The target is dihydrofolate reductase from Pseudomonas.

Target sequence: MHNLCLIAAFGNNGQVGLNKQLPWDLPEELKHFKDTTLKSTVIMGRETFQSIGFPLPNRNNIVISSKLTYLPGVTIFRTLDDALESVKSHPRVFVIGGPSLWQEALDKADHLVLSEVNYDGEADVSLPESFFEGVRKDFVIKVVRHKPEFTATFWTRARPV

Starting minibinder sequence: MKLSIKEKYAIIEVLDERLNELFEINEEVKKSDPEFAEKIDREMEVLKKLYKKLYNEIFAEMQ

The two are predicted to dock like this:
Amino acid sequence: MHNLCLIAAFGNNGQVGLNKQLPWDLPEELKHFKDTTLKSTVIMGRETFQSIGFPLPNRNNIVISSKLTYLPGVTIFRTLDDALESVKSHPRVFVIGGPSLWQEALDKADHLVLSEVNYDGEADVSLPESFFEGVRKDFVIKVVRHKPEFTATFWTRARPV
Amino acid sequence: MKLSIKEKYAIIEVLDERLNELFEINEEVKKSDPEFAEKIDREMEVLKKLYKKLYNEIFAEMQ
């Protein structure tokens, strides 16, 4: 069994991206993300990697892509399932985005680390309501940390199946 | 001057290695010498932008 976690930050209406970047500039949320994922394995889609633009330092970087075959600093798999099989012995594995990969991984995740950002502005990439419905259906909140510009929430799968 | 795809891969490998090295140095010094840490952060930002630029060029050539 694998300790698979989804980590995501989203605005009040599910916003996650604007013009291939985060819609906000919140250094404390970036620090939270870094502190949470440091020295772990991170799995992301190619568009998320393109938005970040470089492998995250001091993490094992995995990119899901059918088109990219080799990139220094990154391990590439064609599918999420192949990536998860490869890292099943890793103690900490995070899916860091984007929305389609989060949605695909939700049924497989053991934990969620969600940042609820106080943002009402524009976005061109958002998490769909179906993602949040799945979270409420299958997960229970364990820890809430309120911060000035975002709330970090930590969730565990409610029922082992 | 145009770089070949092999040259772009070689450069981004070096950039990745240097970014990891600078990240570790920054984490070690940022409490004791924050001005030096800021200098390292600025260098890292340059390298991150270069990595991103070369990656985008490599990916476009694969299309």

All structures and binding effects described here are computational predictions, not experimental measurements.

The first variant makes the edits Tyr51→Met/Phe59→Ile in the binder's second helix. Tyr51 lies against the target's Phe49, Gly53, Phe54 and Pro55 and hydrogen-bonds to its Pro72 backbone, while Phe59 rests on the target's Arg46 and Lys67. Predicted affinity decreases sharply, and no reliable bound structure emerges. Giving up both rings may remove too much contact surface, though neither edit can be blamed alone. The starting design remains the template, the best design so far and the base for new edits.

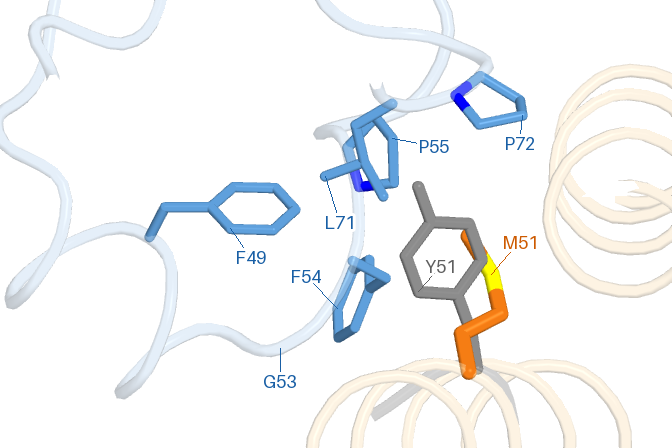
Tyr51→Met, laid onto the starting pose near the target's Phe49, Phe54, Pro55 and Pro72, with the old side chain gray, the new one orange and target residues blue. Throughout, dashed lines are the polar contacts of just the one model drawn; the text goes by what most predictions agree on, which may be fewer bonds.

In the first helix, Phe23→Ile/Glu24→Leu replaces a ring that covers the target's Lys34, Leu38, Pro57 and Asn58, along with an acid touching that same Asn58. This is a far poorer predicted binder, and the model cannot place it with confidence. Branched, nonpolar side chains may be a poor match for this partly polar patch.

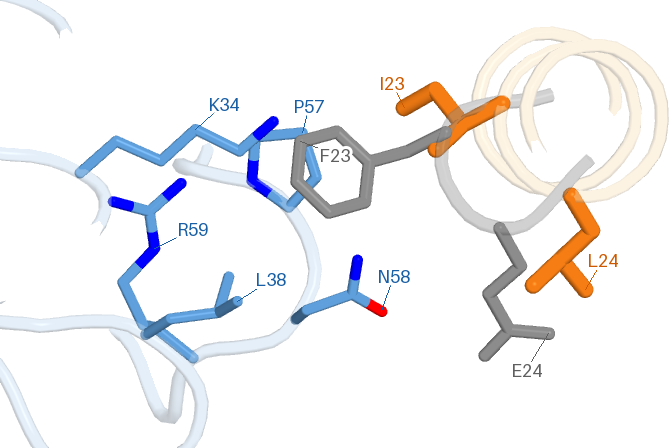
Phe23→Ile/Glu24→Leu beside the target's Lys34, Leu38, Pro57 and Asn58.

Phe59→Met/Met62→Val alters the end of the second helix, where Phe59 meets the target's Arg46 and Lys67 and Met62 meets its Leu68. The score hardly moves, so the template stays. Val62 makes no lasting contact, but Met59 now reaches the target's Leu68, perhaps compensating.

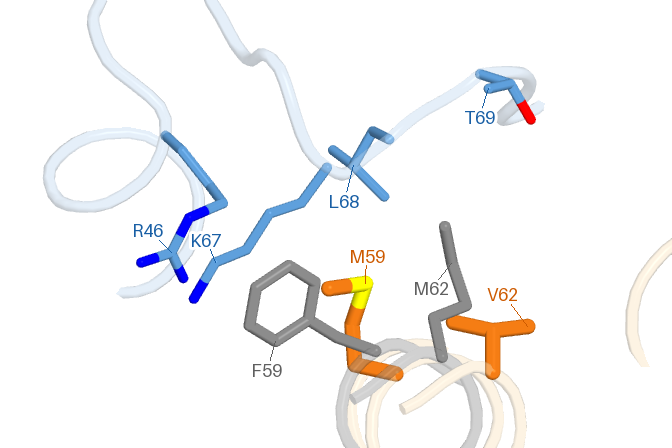
Phe59→Met/Met62→Val near the target's Arg46, Lys67 and Leu68.

Next comes Glu13→Asp/Tyr55→Arg, with an edit in each helix. Glu13 leans on the target's Pro72, and Tyr55 sits among its Phe49, Gln50, Leu68 and Leu71. The pair is predicted to impair binding severely, leaving no dependable pose. A plausible cause is the charge that arginine brings into largely hydrophobic surroundings.

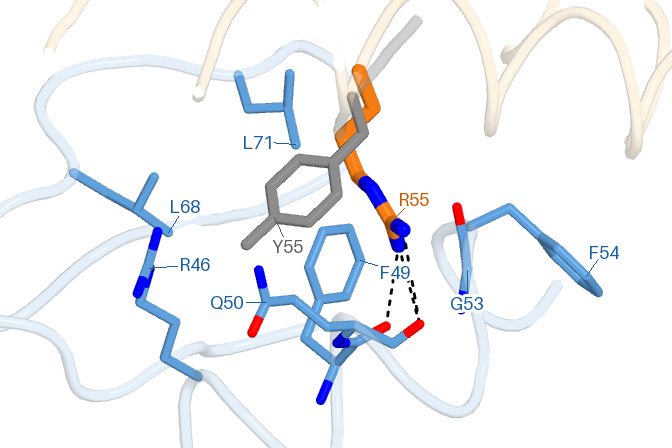
Tyr55→Arg among the target's Phe49, Gln50, Leu68 and Leu71.

Phe23→Ile/Met62→Glu changes the ring over the target's Lys34, Leu38, Pro57 and Asn58, and the methionine on its Leu68. Predicted affinity decreases steeply, and the pose is again uncertain. Ile23 has now appeared in two such variants, which makes it the suspect, although an acid beside the target's leucine could also cost something.

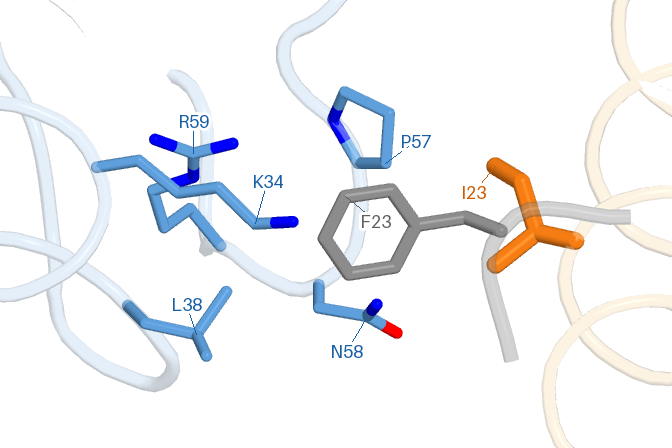
Phe23→Ile facing the target's Lys34, Leu38, Pro57 and Asn58.

In Lys30→Glu/Asn56→Leu, the first-helix lysine sits close to the like charge of the target's Lys34, and the second-helix asparagine only grazes its Gln50. This variant is predicted to improve binding and becomes the template. Glu30 makes little contact, but the charge clash is gone. Leu56 settles against the target's Gln50, and the binder's Tyr9 gains contact with the target's Leu71. Less repulsion and added packing could both contribute.

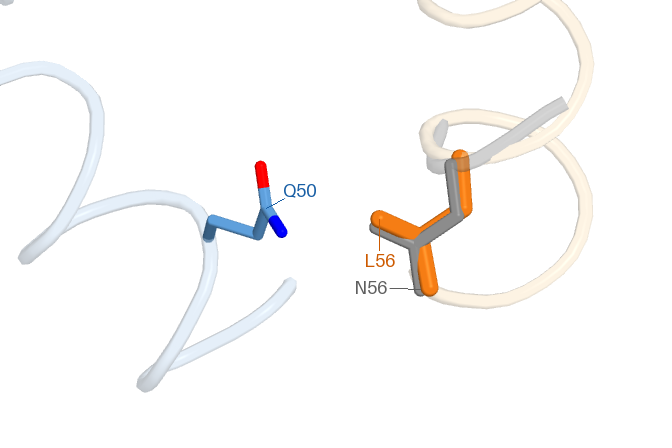
Asn56→Leu next to the target's Gln50.

Tyr55→Asn/Met62→Val shortens two second-helix side chains, the tyrosine on the target's Phe49, Gln50, Leu68 and Leu71 and the methionine on its Leu68. The result is inferior by the score. Both new residues only skim the target, and the binder's Tyr51, Lys52 and Leu56 lose contacts, though its Phe59 gains some. Since Val62 was tolerated earlier, the likelier problem is that small, polar asparagine cannot fill the ring's place.

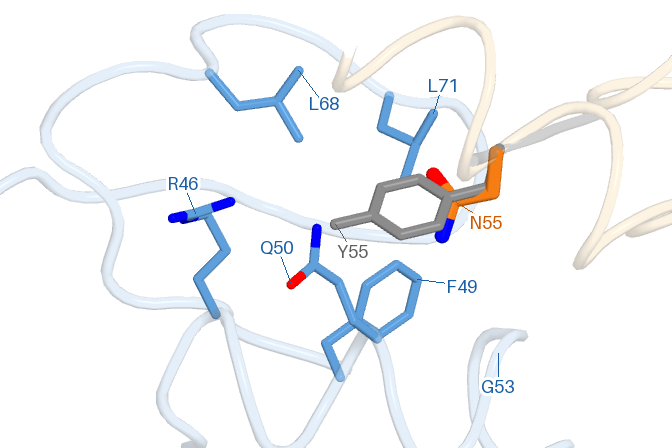
Tyr55→Asn near the target's Phe49, Gly53, Leu68 and Leu71.

Asp16→Asn/Gln63→Asp edits a first-helix residue that brushes the target's Pro55, Pro72 and Gly73, and the binder's last residue, which brushes the target's Lys67. Predicted affinity increases, and both edits are carried forward. The new side chains touch just as lightly, while the binder's Phe59 and Met62 gain packing around the target's Lys67 and Leu68. Contacts explain little here, but removing a charge beside prolines and adding an acid near a lysine may both help.

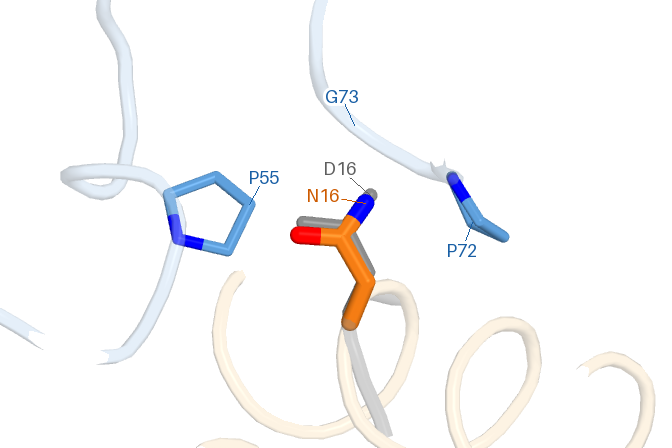
Asp16→Asn near the target's Pro55, Pro72 and Gly73.

Glu17→Ala/Tyr51→Met pairs a first-helix position that has no consistent contact with the tyrosine that lies on the target's Phe54 and Pro55 and hydrogen-bonds to its Pro72 backbone. The combination is predicted to boost binding and takes over as the template.

Ala17 stays clear of the target, and Met51 keeps the packing without the hydrogen bond. The binder's Tyr55 leaves the target's Gln50 and Leu68, sits against its Phe54, Pro55 and Pro72, and supplies that bond instead. In the first helix, Tyr9 loses a hydrogen bond to the target's Tyr70 while Glu13 gains one, and Asn16 and Leu19 meet the target's Pro55 and Pro57, respectively. The slimmer methionine may let the helices reseat. Met51 was also in the first variant, so its effect seems to depend on the surrounding sequence.

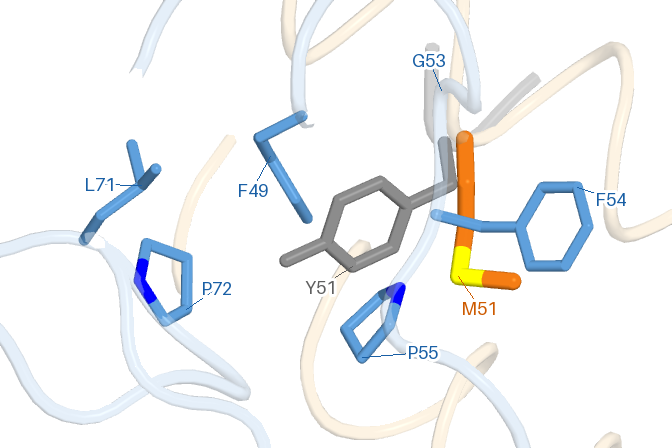
Tyr51→Met beside the target's Phe54, Pro55 and Pro72.

Lys48→Arg/Met51→Phe changes two second-helix residues that rest on the target's Phe54, with Met51 also touching its Pro55. This one is a poorer predicted binder. The replacements keep those contacts, but the binder's Asn16 comes off the target's Pro55, and its Tyr55 comes off the target's Pro72. A ring at position 51 may crowd the new arrangement, though arginine's part cannot be separated.

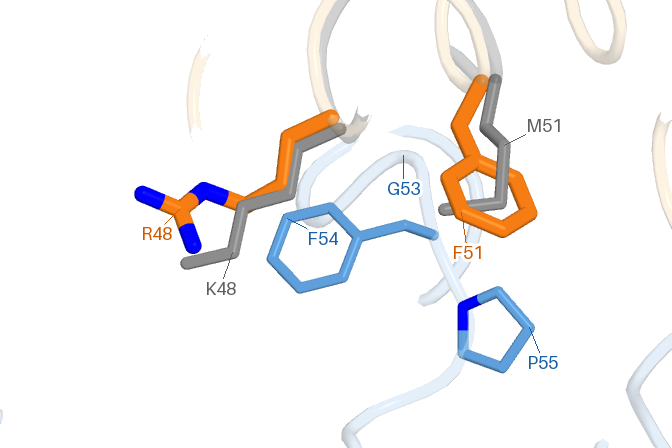
Lys48→Arg/Met51→Phe by the target's Gly53, Phe54 and Pro55.

With Phe23→His/Tyr55→Trp, each helix trades one ring for another. Phe23 covers the target's Lys34, Leu38, Pro57 and Asn58, while Tyr55 touches its Phe49, Gly53, Phe54, Pro55, Leu71 and Pro72. The edits are predicted to diminish binding greatly. His23 hydrogen-bonds to the target's Asn58 but loses Lys34 and Leu38. Trp55 retains only the target's Phe49, Leu71 and Pro72, without the hydrogen bond, suggesting it is too bulky to sit as tyrosine does.

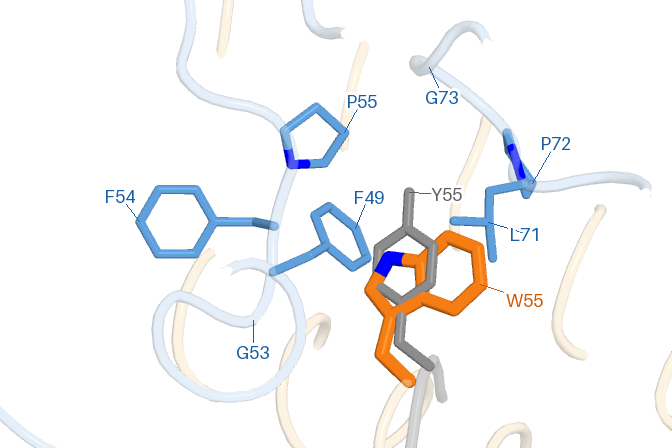
Tyr55→Trp among the target's Phe49, Pro55, Leu71 and Pro72.

Tyr55→Leu/Asp63→Glu replaces the same tyrosine and lengthens the terminal acid, which in this template forms a salt bridge with the target's Arg46. Predicted affinity decreases. Leu55 reaches only the target's Phe49 and Gly53, and Glu63 loses the bridge, with mixed gains and losses elsewhere. Hydrophobicity alone may not be enough at position 55, although the missing charge pair could share the blame.

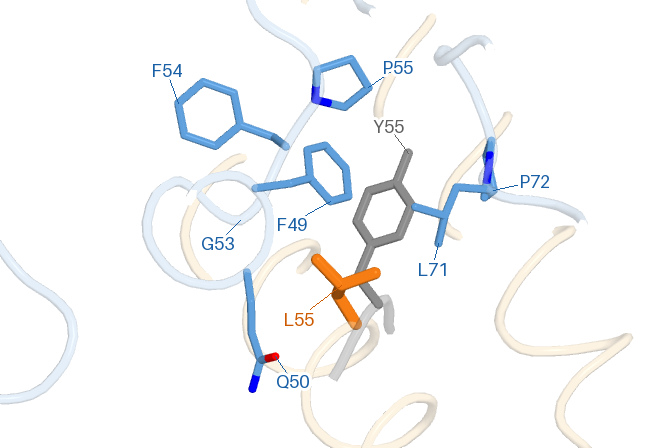
Tyr55→Leu near the target's Phe49, Gly53, Leu71 and Pro72.

The first-helix edits Glu13→Asp/Glu27→Gly involve a hydrogen bond to the target's Tyr70 and a salt bridge to its Lys34. Predicted binding is essentially unchanged, and the template stands. Both interactions disappear, with Asp13 just grazing the target's Pro72 and Gly73. Such polar contacts may add little because water competes for them. Tolerance of Asp13 also points to Arg55 as the earlier culprit.

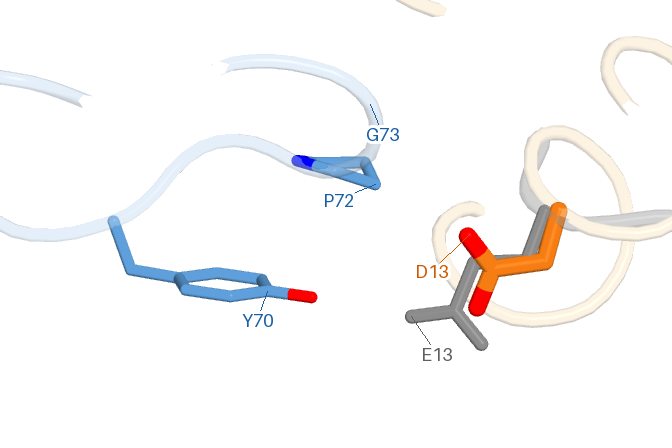
Glu13→Asp near the target's Tyr70, Pro72 and Gly73.

Also in the first helix is Asn20→Gln/Glu24→Ala. Asn20 lies on the target's Pro57 and hydrogen-bonds to its Asn58 backbone, while Glu24 has only slight contact with that asparagine. The variant scores about level with the template and is not kept. Gln20 preserves both interactions, probably because it offers the same amide, and Ala24 gives up very little.

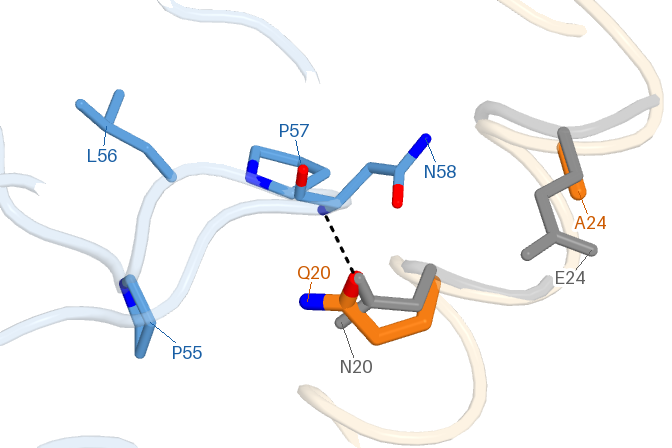
Asn20→Gln/Glu24→Ala beside the target's Pro57 and Asn58.

Glu13→Phe/Glu24→Asn revisits the acid bonded to the target's Tyr70 and the one at the edge of its Asn58. There is no clear change in predicted affinity, so neither edit is adopted. Phe13 finds no stable partner, while Asn24 hydrogen-bonds to the target's Asn58. The loss and gain may cancel, or both may be minor.

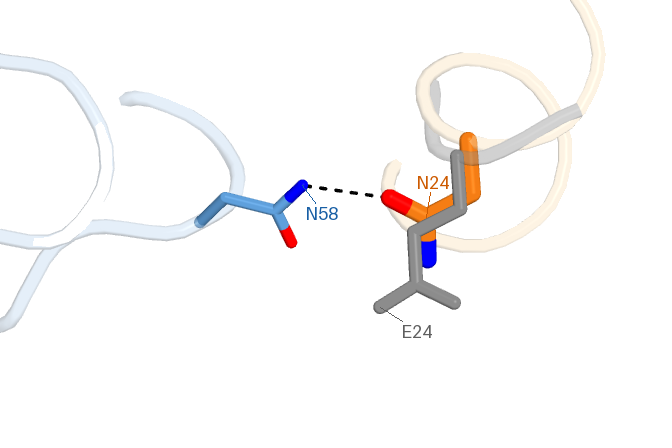
Glu24→Asn next to the target's Asn58.

Glu30→Ala/Tyr55→Phe removes an acid loosely touching the target's Lys34 and the hydroxyl that bonds to its Pro72 backbone. The score holds steady, as does the template. Ala30 makes no regular contact, and Phe55 still lies against the target's Phe49, Phe54, Pro55, Leu71 and Pro72. The ring therefore seems to matter more than the hydroxyl, and position 30 may only need to avoid a positive charge.

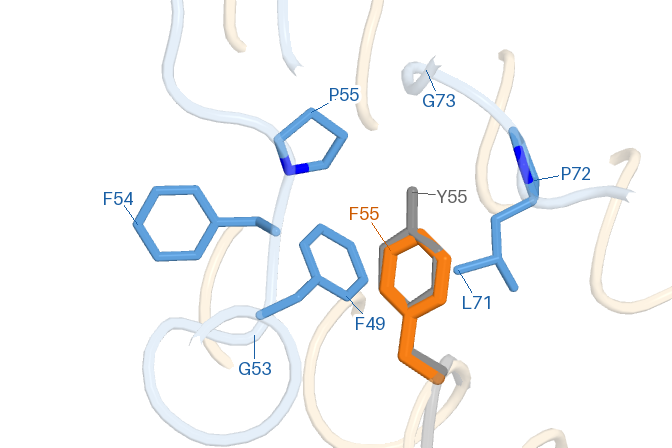
Tyr55→Phe among the target's Phe49, Phe54, Pro55, Leu71 and Pro72.

Phe23→Asp/Phe59→Tyr alters the ring over the target's Lys34, Leu38, Pro57 and Asn58, and the ring that now meets its Arg46, Phe49, Gln50, Leu68 and Leu71. Predicted affinity stays about the same, and the template is retained. Asp23 forms a salt bridge with the target's Lys34, hydrogen-bonds to its Asn58 and still touches its Pro57. These polar interactions may make up for the ring in a way that isoleucine and histidine cannot. Tyr59 keeps only the target's Gln50 and Leu71, and the binder's Asp63 loses its salt bridge.

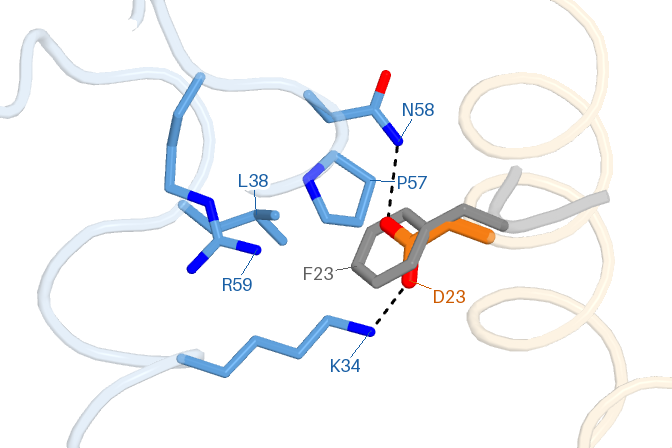
Phe23→Asp facing the target's Lys34, Pro57 and Asn58.

In Asn20→Thr/Lys52→Tyr, the asparagine contacts the target's Pro57 and Asn58, and the second-helix lysine hydrogen-bonds to the backbone of its Ser51 and Gly53. The effect on predicted binding is negligible, and the edits are set aside. Thr20 makes only faint contact. Tyr52 loses the bond to the target's Ser51 but keeps its packing and bond with Gly53, presumably because that bond joins two backbones.

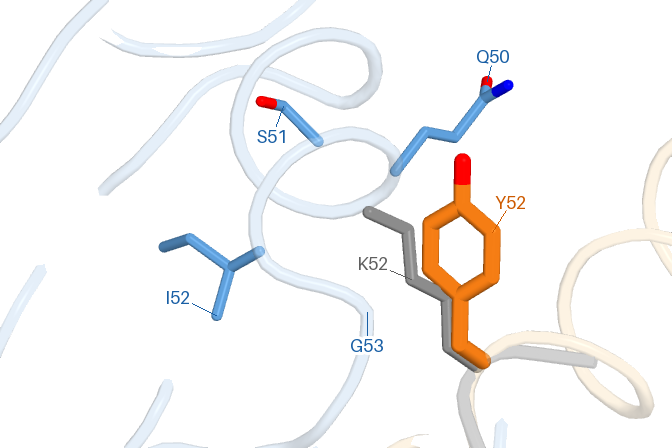
Lys52→Tyr beside the target's Ser51 and Gly53.

The best design carries Asp16→Asn/Glu17→Ala/Lys30→Glu/Tyr51→Met/Asn56→Leu/Gln63→Asp. It is a far better predicted binder than the starting design, with a confidently modelled interface.

Final sequence: MKLSIKEKYAIIEVLNARLNELFEINEEVEKSDPEFAEKIDREMEVLKKLMKKLYLEIFAEMD

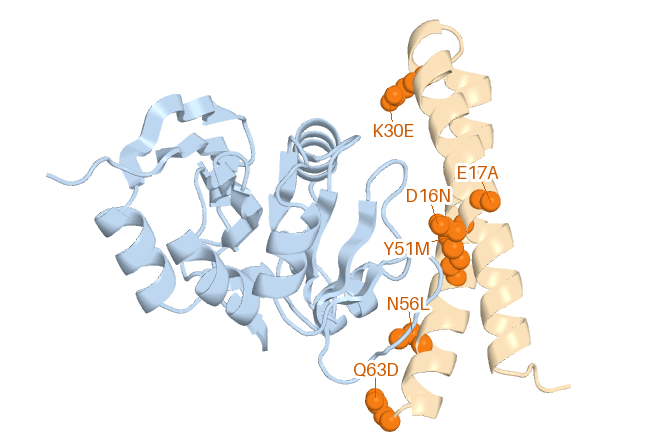
The final complex, with the target pale blue, the binder pale orange and side chains that differ from the start as orange spheres.

Against this target, the predictions favor close packing on the hydrophobic surface formed by its Phe49, Phe54, Pro55, Leu71 and Pro72. Binder position 55 appears central and suits tyrosine or phenylalanine, while variants with arginine, asparagine, leucine or tryptophan there all score lower. Beside it, a flexible methionine at position 51 is favored over a ring in the improved background. Binder position 23 suits phenylalanine, or possibly an aspartate paired with the target's Lys34, but variants with isoleucine or histidine fare badly. Position 59 accepts phenylalanine, methionine or tyrosine, with isoleucine in doubt.

Around this core, the predictions favor avoiding positive charge at binder position 30, near the target's Lys34, and keeping a neutral residue at 16 and an aspartate at 63. Binder positions 13, 20, 24, 27 and 52 look forgiving, even where a hydrogen bond or salt bridge is lost. Because the edits came in pairs, these preferences for single residues remain inferences.